Student: The target is a DUF3846 domain-containing protein from Prevotella sp.

Target sequence: MATYINTSGLELDVFPNNGEKFTLKELQKLVDGYIERIAMPNGQAMYINEEGKLNDLPWNSKATTILKLHGLIPNDYIVGDVVILSNEEED

Starting minibinder: EPYFRIGGKEFPLKLSKKARKRLDELVNSGKAHIYEIEVDGEKLKVLIRRSLYSRHKDLKPRIIVSRKNRKKELSKKFVKKVAKAIEKLLE

Co-folded model of the target and the binder:
Amino acid sequence: MATYINTSGLELDVFPNNGEKFTLKELQKLVDGYIERIAMPNGQAMYINEEGKLNDLPWNSKATTILKLHGLIPNDYIVGDVVILSNEEED
Amino acid sequence: EPYFRIGGKEFPLKLSKKARKRLDELVNSGKAHIYEIEVDGEKLKVLIRRSLYSRHKDLKPRIIVSRKNRKKELSKKFVKKVAKAIEKLLE
């Protein structure tokens, strides 16, 4: 089970189609684009749209806050929809 | 050796000593840098920043190029011209 977070602050539980691991295409659909992986503590990763800033996607303040609380991205911010999943759900 | 990404694909980037030094400076700033280049009459956006990770201070560069018209063919010749334009941008 993973957490989808959109730019309006909506959070949804999402599940891989095979019940075990998300595929590349599933992650790309969730963030609506090509993905970038950001490693997080506690065996999790956040996936974002790697072209998000180039496509002028709106800020994702929840995603930005989550990364900053982990001591990540001190001089940056996150845009677009994101998904957070455990390393066990990664292919 | 640094890489750039366009259309979700990764390509090697050969940089002069001067261009590599400039790239390292941009990455070490900890900020995202956005530029515009033009190749074969097509305007492209280039995002340059460090890779994001949770446990290491290794500052790997990440270079993303986005196209407005994603339906245009991504030929080998075009990719080589993009690589050359990125090097020129950094010099």
């Amino acid at each position: 089970m993973a957490t989808y977070i959109n730019t309006s602050g909506l959070e949804l539980d999402v599940f891989p189609n095979n019940g075990e691991k998300f595929t590349l295409k599933e992650l790309q659909k969730l963030v609506d684009g090509y993905i970038e992986r950001i490693a997080m503590p506690n065996g999790q990763a956040m996936y974002i749209n790697e072209e998000g800033k180039l496509n002028d996607l709106p800020w994702n303040s929840k995603a930005t806050t989550i990364l900053k609380l982990h001591g990540l991205i001190p001089n940056d911010y996150i845009v677009g929809d994101v998904v957070i999943l455990s390393n066990e759900e990664e292919d | 050796e640094p890489y750039f990404r366009i259309g979700g694909k990764e390509f090697p980037l050969k940089l002069s000593k001067k261009a590599r030094k400039r790239l390292d400076e941009l990455v070490n700033s900890g900020k995202a840098h956005i530029y515009e280049i033009e190749v074969d009459g097509e305007k492209l956006k280039v995002l340059i920043r460090r890779s994001l990770y949770s446990r290491h201070k290794d500052l790997k560069p990440r270079i993303i190029v986005s196209r407005k018209n994603r339906k245009k063919e991504l030929s080998k010749k075009f990719v080589k011209k993009v690589a050359k334009a990125i090097e020129k941008l950094l010099e």

Tutor: Every structure and every effect on binding here comes from computation, not from measurement.

Student: What does the swap G7Q do in the binder?

Tutor: Predicted affinity stays about level. G7, in a loop, only grazes target Y34, while Q7 forms a backbone hydrogen bond to it, something that needs no particular side chain. Binder R70 also gains a hydrogen bond to target N55. The starting design remains the template.

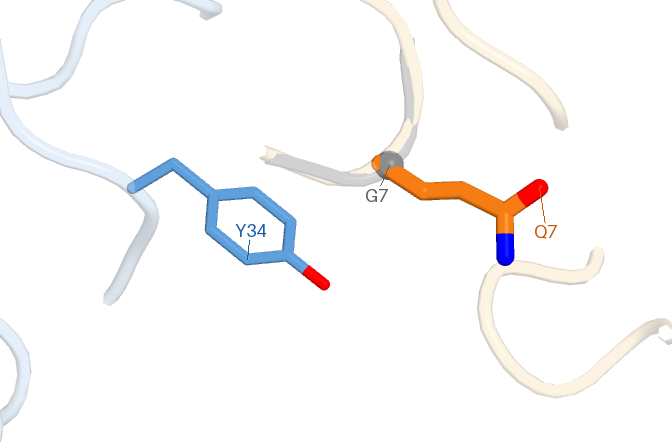
G7Q near target Y34, with the old side chain in gray, the new one in orange and target residues in blue. Only one of the repeated predictions is pictured each time, with dashes for its possible hydrogen bonds; some don't hold up in repeat predictions, and the text doesn't count them.

Student: And R49H/R62Y?

Tutor: Computed binding goes down. Both arginines sit on strands and form salt bridges with target E36, and R62 also pairs with target E50. H49 has no lasting contact, and Y62 just brushes E36. Removing positive charge beside these acids is the likely cost, though the two swaps can't be judged separately.

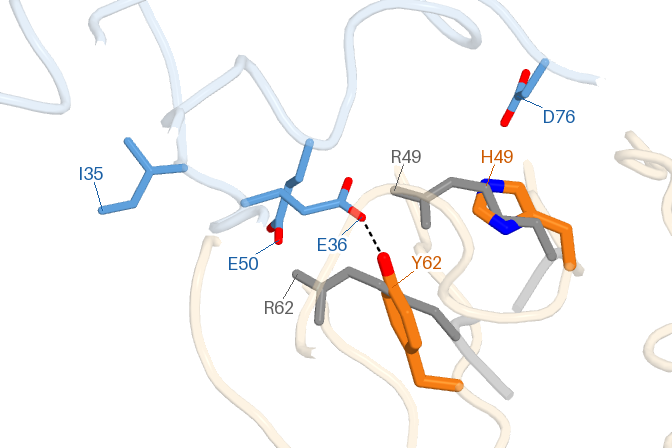
R49H/R62Y with target I35, E36, E50 and D76.

Student: What about R49V alone?

Tutor: It is expected to be a weaker binder. The salt bridge to target E36 disappears, and valine hardly reaches target D76. With R62 still present, this suggests that R49's long, charged side chain matters in its own right.

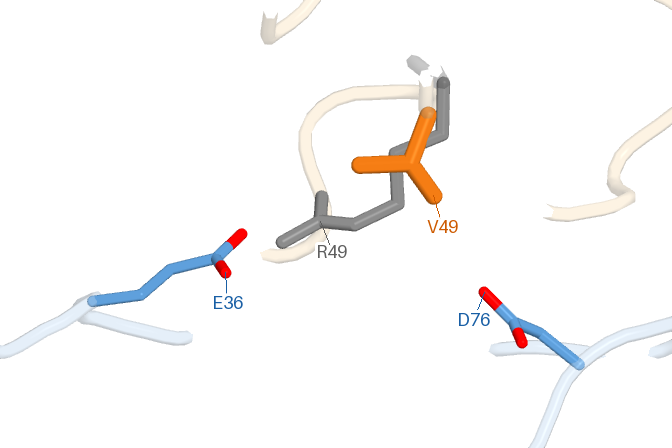
R49V with target E36 and D76.

Student: How does L52R/I64Y fare?

Tutor: Predicted affinity falls sharply. In the template, loop residue L52 rests against target I38 and I73, and strand residue I64 against target E50 and L54. The variant has no reliable modelled placement, so its contacts can't be read. A charge among isoleucines or a bulky ring at 64 could each be responsible.

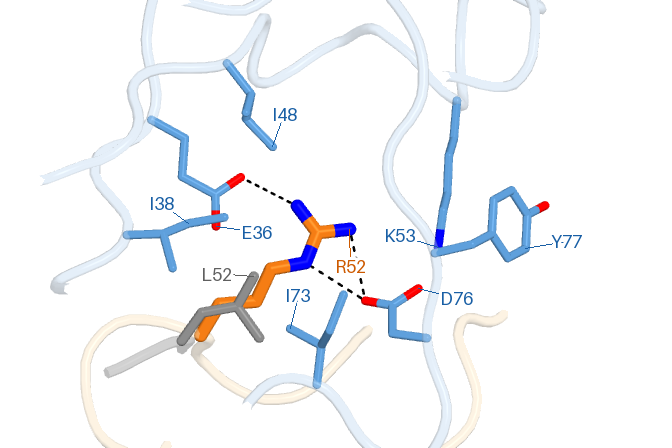
L52R with nearby target residues, including I38, I48 and I73.

Student: What happens with R70Y?

Tutor: Computed binding is essentially unchanged. This loop arginine gives up its salt bridge with target E51, but tyrosine hydrogen-bonds to E51 and lies against both it and target Y34. The new contacts plausibly make up for the old one. The template stays as it is.

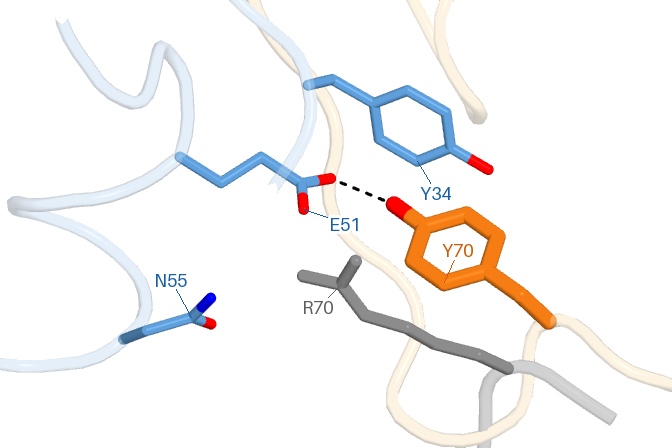
R70Y with target Y34, E51 and N55.

Student: And S54Q/S66K?

Tutor: The pair is computed to be roughly neutral and isn't kept. Binder S54, in a loop, has no stable contact, whereas Q54 reaches target L72. On a strand, K66 keeps serine's packing against target E51 and L54, and adds packing and a hydrogen bond with target N55. Extra contacts need not improve the prediction.

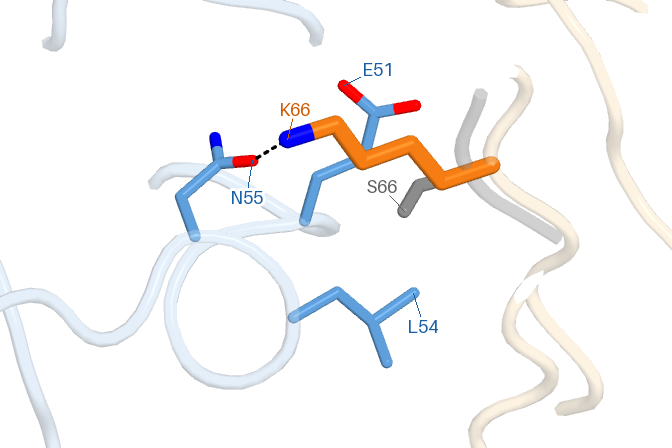
S66K with target E51, L54 and N55.

Student: What does K45M/R70D give?

Tutor: That combination is computed to be unfavorable. On its strand, M45 leans on target L54 as the lysine does, but carries no charge. D70 loses the salt bridge to target E51, and binder S66 slips off E51 too. An acid is probably a poor partner for that glutamate, although either swap may contribute.

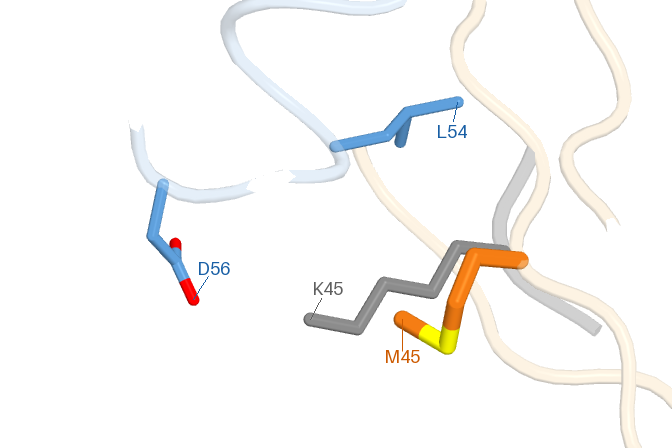
K45M with target L54 and D56.

Student: How about L47Q/I64V?

Tutor: Predicted affinity rises greatly, and this variant becomes the template. Both positions are on strands. Q47 lies against target L54 as leucine does, and the smaller V64 keeps contact with target E50 while easing off L54. Elsewhere, binder L52 gains a backbone-to-backbone hydrogen bond with target A39, and binder Y53 gains packing and a backbone hydrogen bond with target R37.

Student: Why would a loop respond to swaps on the strands?

Tutor: Perhaps less bulk at 64, or a more polar residue at 47, lets the binder settle so that the loop meets the target's strand. That is an inference, and neither swap can take the credit alone.

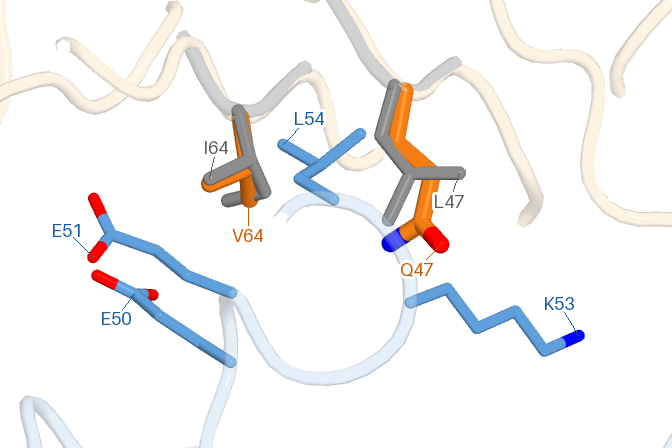
L47Q/I64V with target E50, E51, K53 and L54.

Student: What does I34Y do to this template?

Tutor: Computed binding drops. The binder's strand residue I34 sits against target K53 and L54, and tyrosine retains only L54. Binder Y53 gains packing on target I38 and I73, but several template contacts vanish: binder G7's backbone hydrogen bond to target Y34, binder K45's salt bridge with target D56, and binder L52's packing on I38. The larger ring seems to shift the fit.

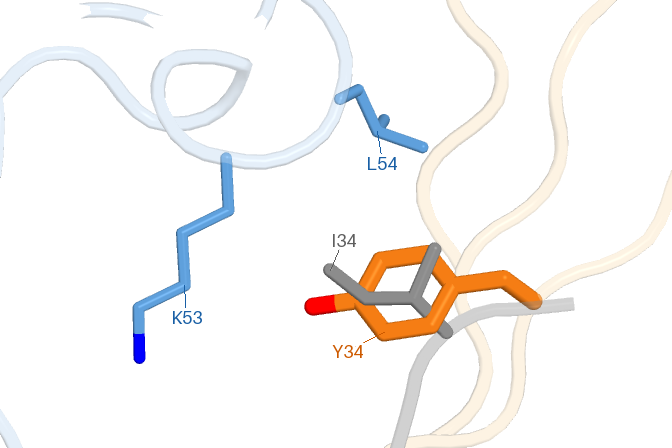
Binder I34Y with target K53 and L54.

Student: And G30T/H56F?

Tutor: This variant is expected to be a weaker binder. Both are loop positions: 30 only skims target N75 before and after, and 56 has no consistent contact either way. Yet binder L52 and Y53 lose their hydrogen bonds to target A39 and R37. The contacts at the swapped positions don't explain why.

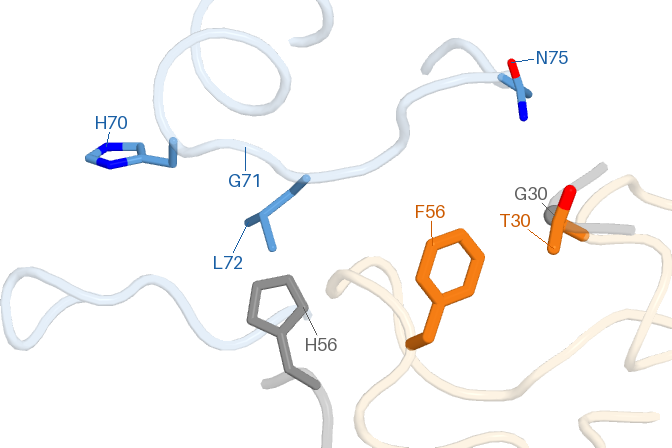
G30T/H56F with target H70, G71, L72 and N75.

Student: What comes of R62K?

Tutor: Predicted affinity rises, so K62 joins Q47 and V64 in the template. Lysine keeps the packing on target E36 and the salt bridge with target E50, but drops the bridge to E36. Its slimmer tip may fit better while still supplying positive charge, with binder R49 already serving E36. The contacts alone don't establish the reason.

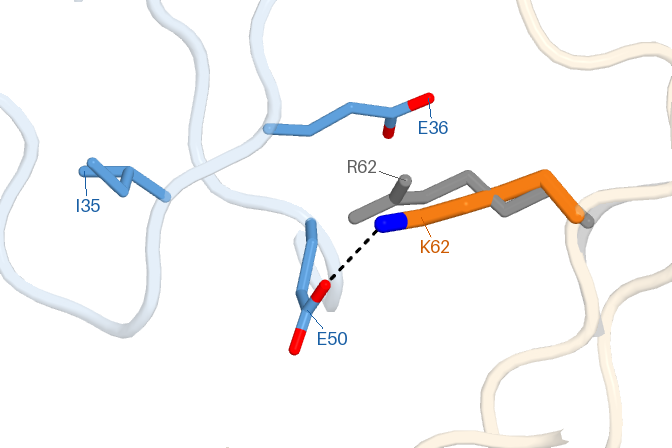
R62K with target I35, E36 and E50.

Student: What about Q47R/R70S?

Tutor: The pair is computed to be strongly unfavorable. R47 still touches target L54, and adds a salt bridge with target E36 and a hydrogen bond to the backbone of target E50. S70, however, loses target E51, and binder L52 and Y53 lose their hydrogen bonds to the target's strand. Arginine may pull the binder out of position, or serine may leave E51 unsupported.

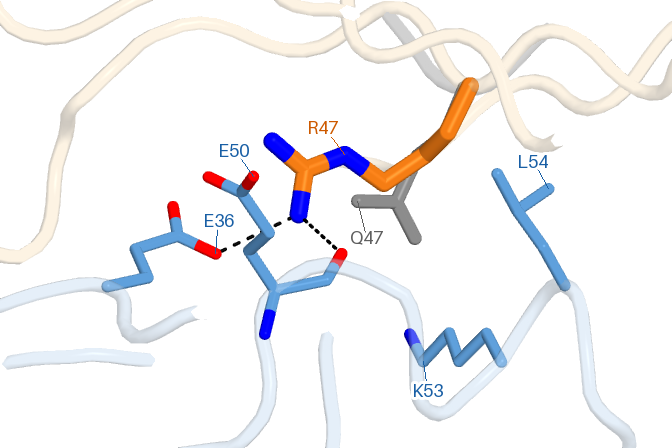
Q47R with target E36, E50, K53 and L54.

Student: How does G30R/V64H turn out?

Tutor: Computed binding goes down steeply. In the template, G30 lies at the fringe near target N75 and D76, and V64 nestles against target E50 and, in this model, L54. No trustworthy arrangement emerges for the variant. Histidine may be too large at 64, but losing the flexible glycine could matter as well.

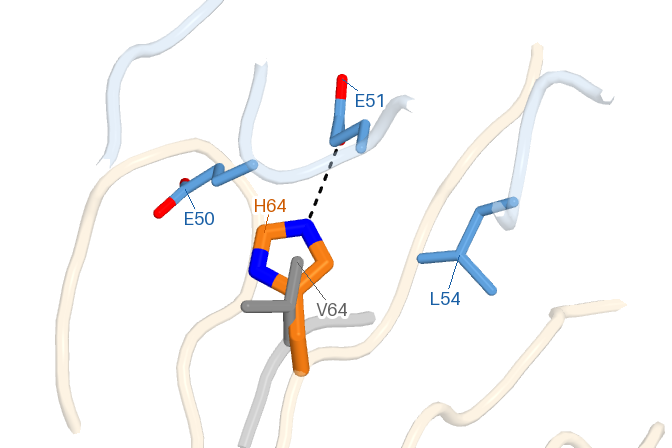
V64H with target E50, E51 and L54.

Student: And R55I?

Tutor: Expect a much weaker binder, according to the prediction. The binder's loop residue R55 lies along target A39 and P41, while isoleucine contacts target L72 instead. Backbone hydrogen bonds from binder G7, L52 and Y53 are lost, though binder K62 gains a salt bridge with target E36. Arginine's long side chain appears to help seat the loop in a way that a short, branched one cannot.

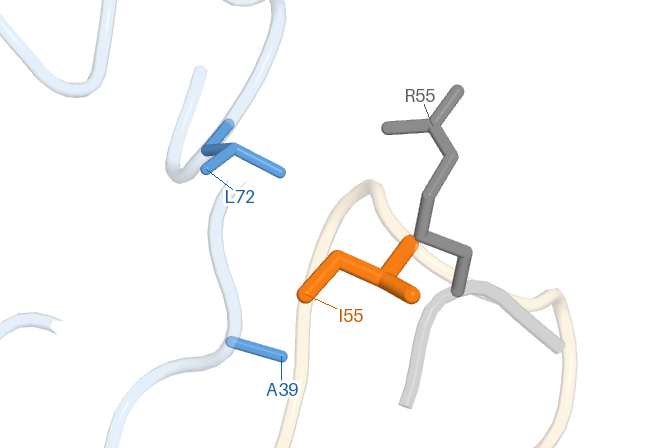
R55I with target A39 and L72, the old binder laid onto the new pose.

Student: What does R49E/V65A do?

Tutor: Predicted affinity falls a long way. E49 trades the salt bridge with target E36 for one with target K53, and sits close to the like charge of target D76. Strand position 65 barely meets target E51 and L54 with either side chain. Binder L52 and Y53 again lose their backbone hydrogen bonds. Given R49V, the charge reversal is the likelier cause, though V65A may add to it.

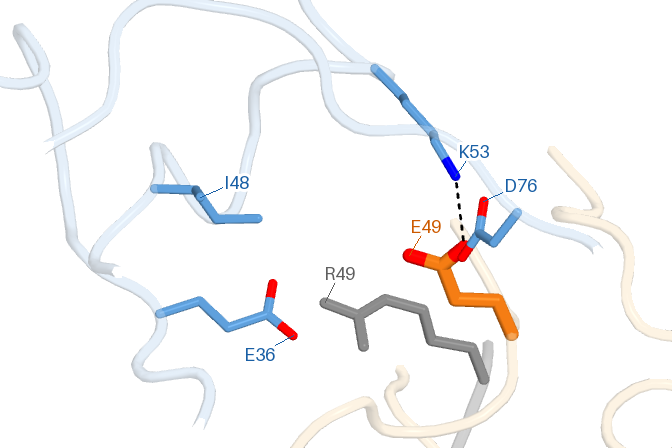
R49E with target E36, I48, K53 and D76.

Student: And R5Q/V64M?

Tutor: It is computed to be highly unfavorable. Strand residue R5 packs and forms a salt bridge with target E50, whereas Q5 offers only a hydrogen bond. M64 spreads onto target E51 as well as E50 and L54, while binder I34 and K45 come off L54. Methionine may crowd its neighbors away, but its effect can't be separated from the lost charge.

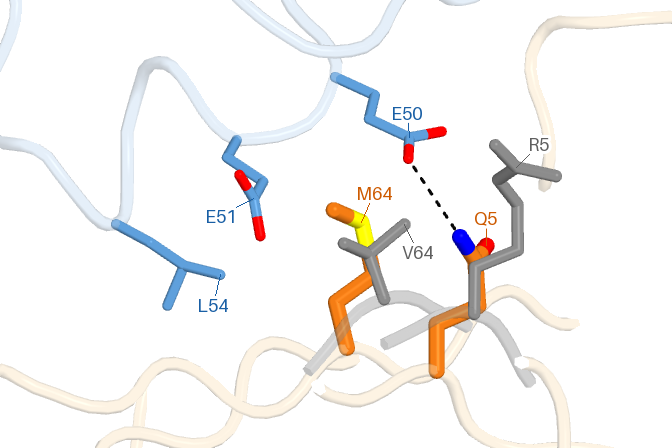
R5Q/V64M with target E50, E51 and L54.

Student: Which design comes out best overall?

Tutor: The one carrying L47Q/R62K/I64V. It is expected to be a much stronger binder than the start, and its interface is modelled with confidence.

Final sequence: EPYFRIGGKEFPLKLSKKARKRLDELVNSGKAHIYEIEVDGEKLKVQIRRSLYSRHKDLKPKIVVSRKNRKKELSKKFVKKVAKAIEKLLE

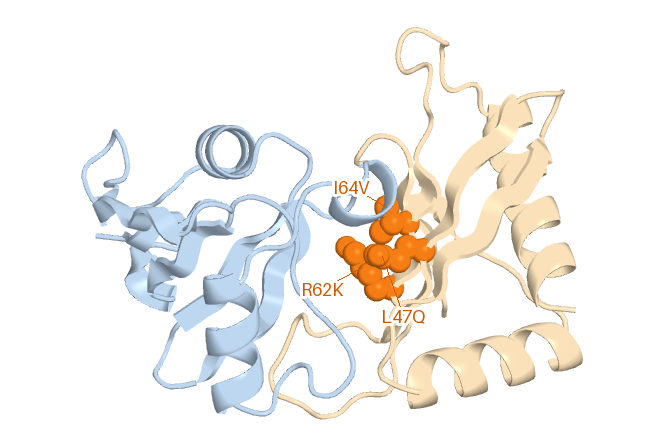
The final complex, with the target in pale blue, the binder in pale orange and side chains that differ from the start as orange spheres.

Student: So what does this target want from a binder?

Tutor: The predictions favor positive side chains facing its acids: binder R49 at target E36, binder R5 and K62 at target E50, and binder K45 at target D56. Lysine does better than arginine at 62. Against target E51, either arginine or tyrosine serves at binder position 70.

Around target L54, they favor a close fit from binder I34, K45, Q47, V64 and S66. Valine paired with Q47 does best. Tyrosine, histidine and methionine at 64 all appear in much poorer variants, though always alongside another swap.

They also favor a binder loop seated on the target's R37 to P41 stretch, with hydrophobic L52 against I38, backbone hydrogen bonds from L52 and Y53, and the long R55 across A39 and P41.

They argue against removing or reversing the charge at binder position 49, placing tyrosine at 34 or isoleucine at 55, and, less certainly, using aspartate or serine at 70. Above all, they suggest that new contacts are rarely worth unseating that loop.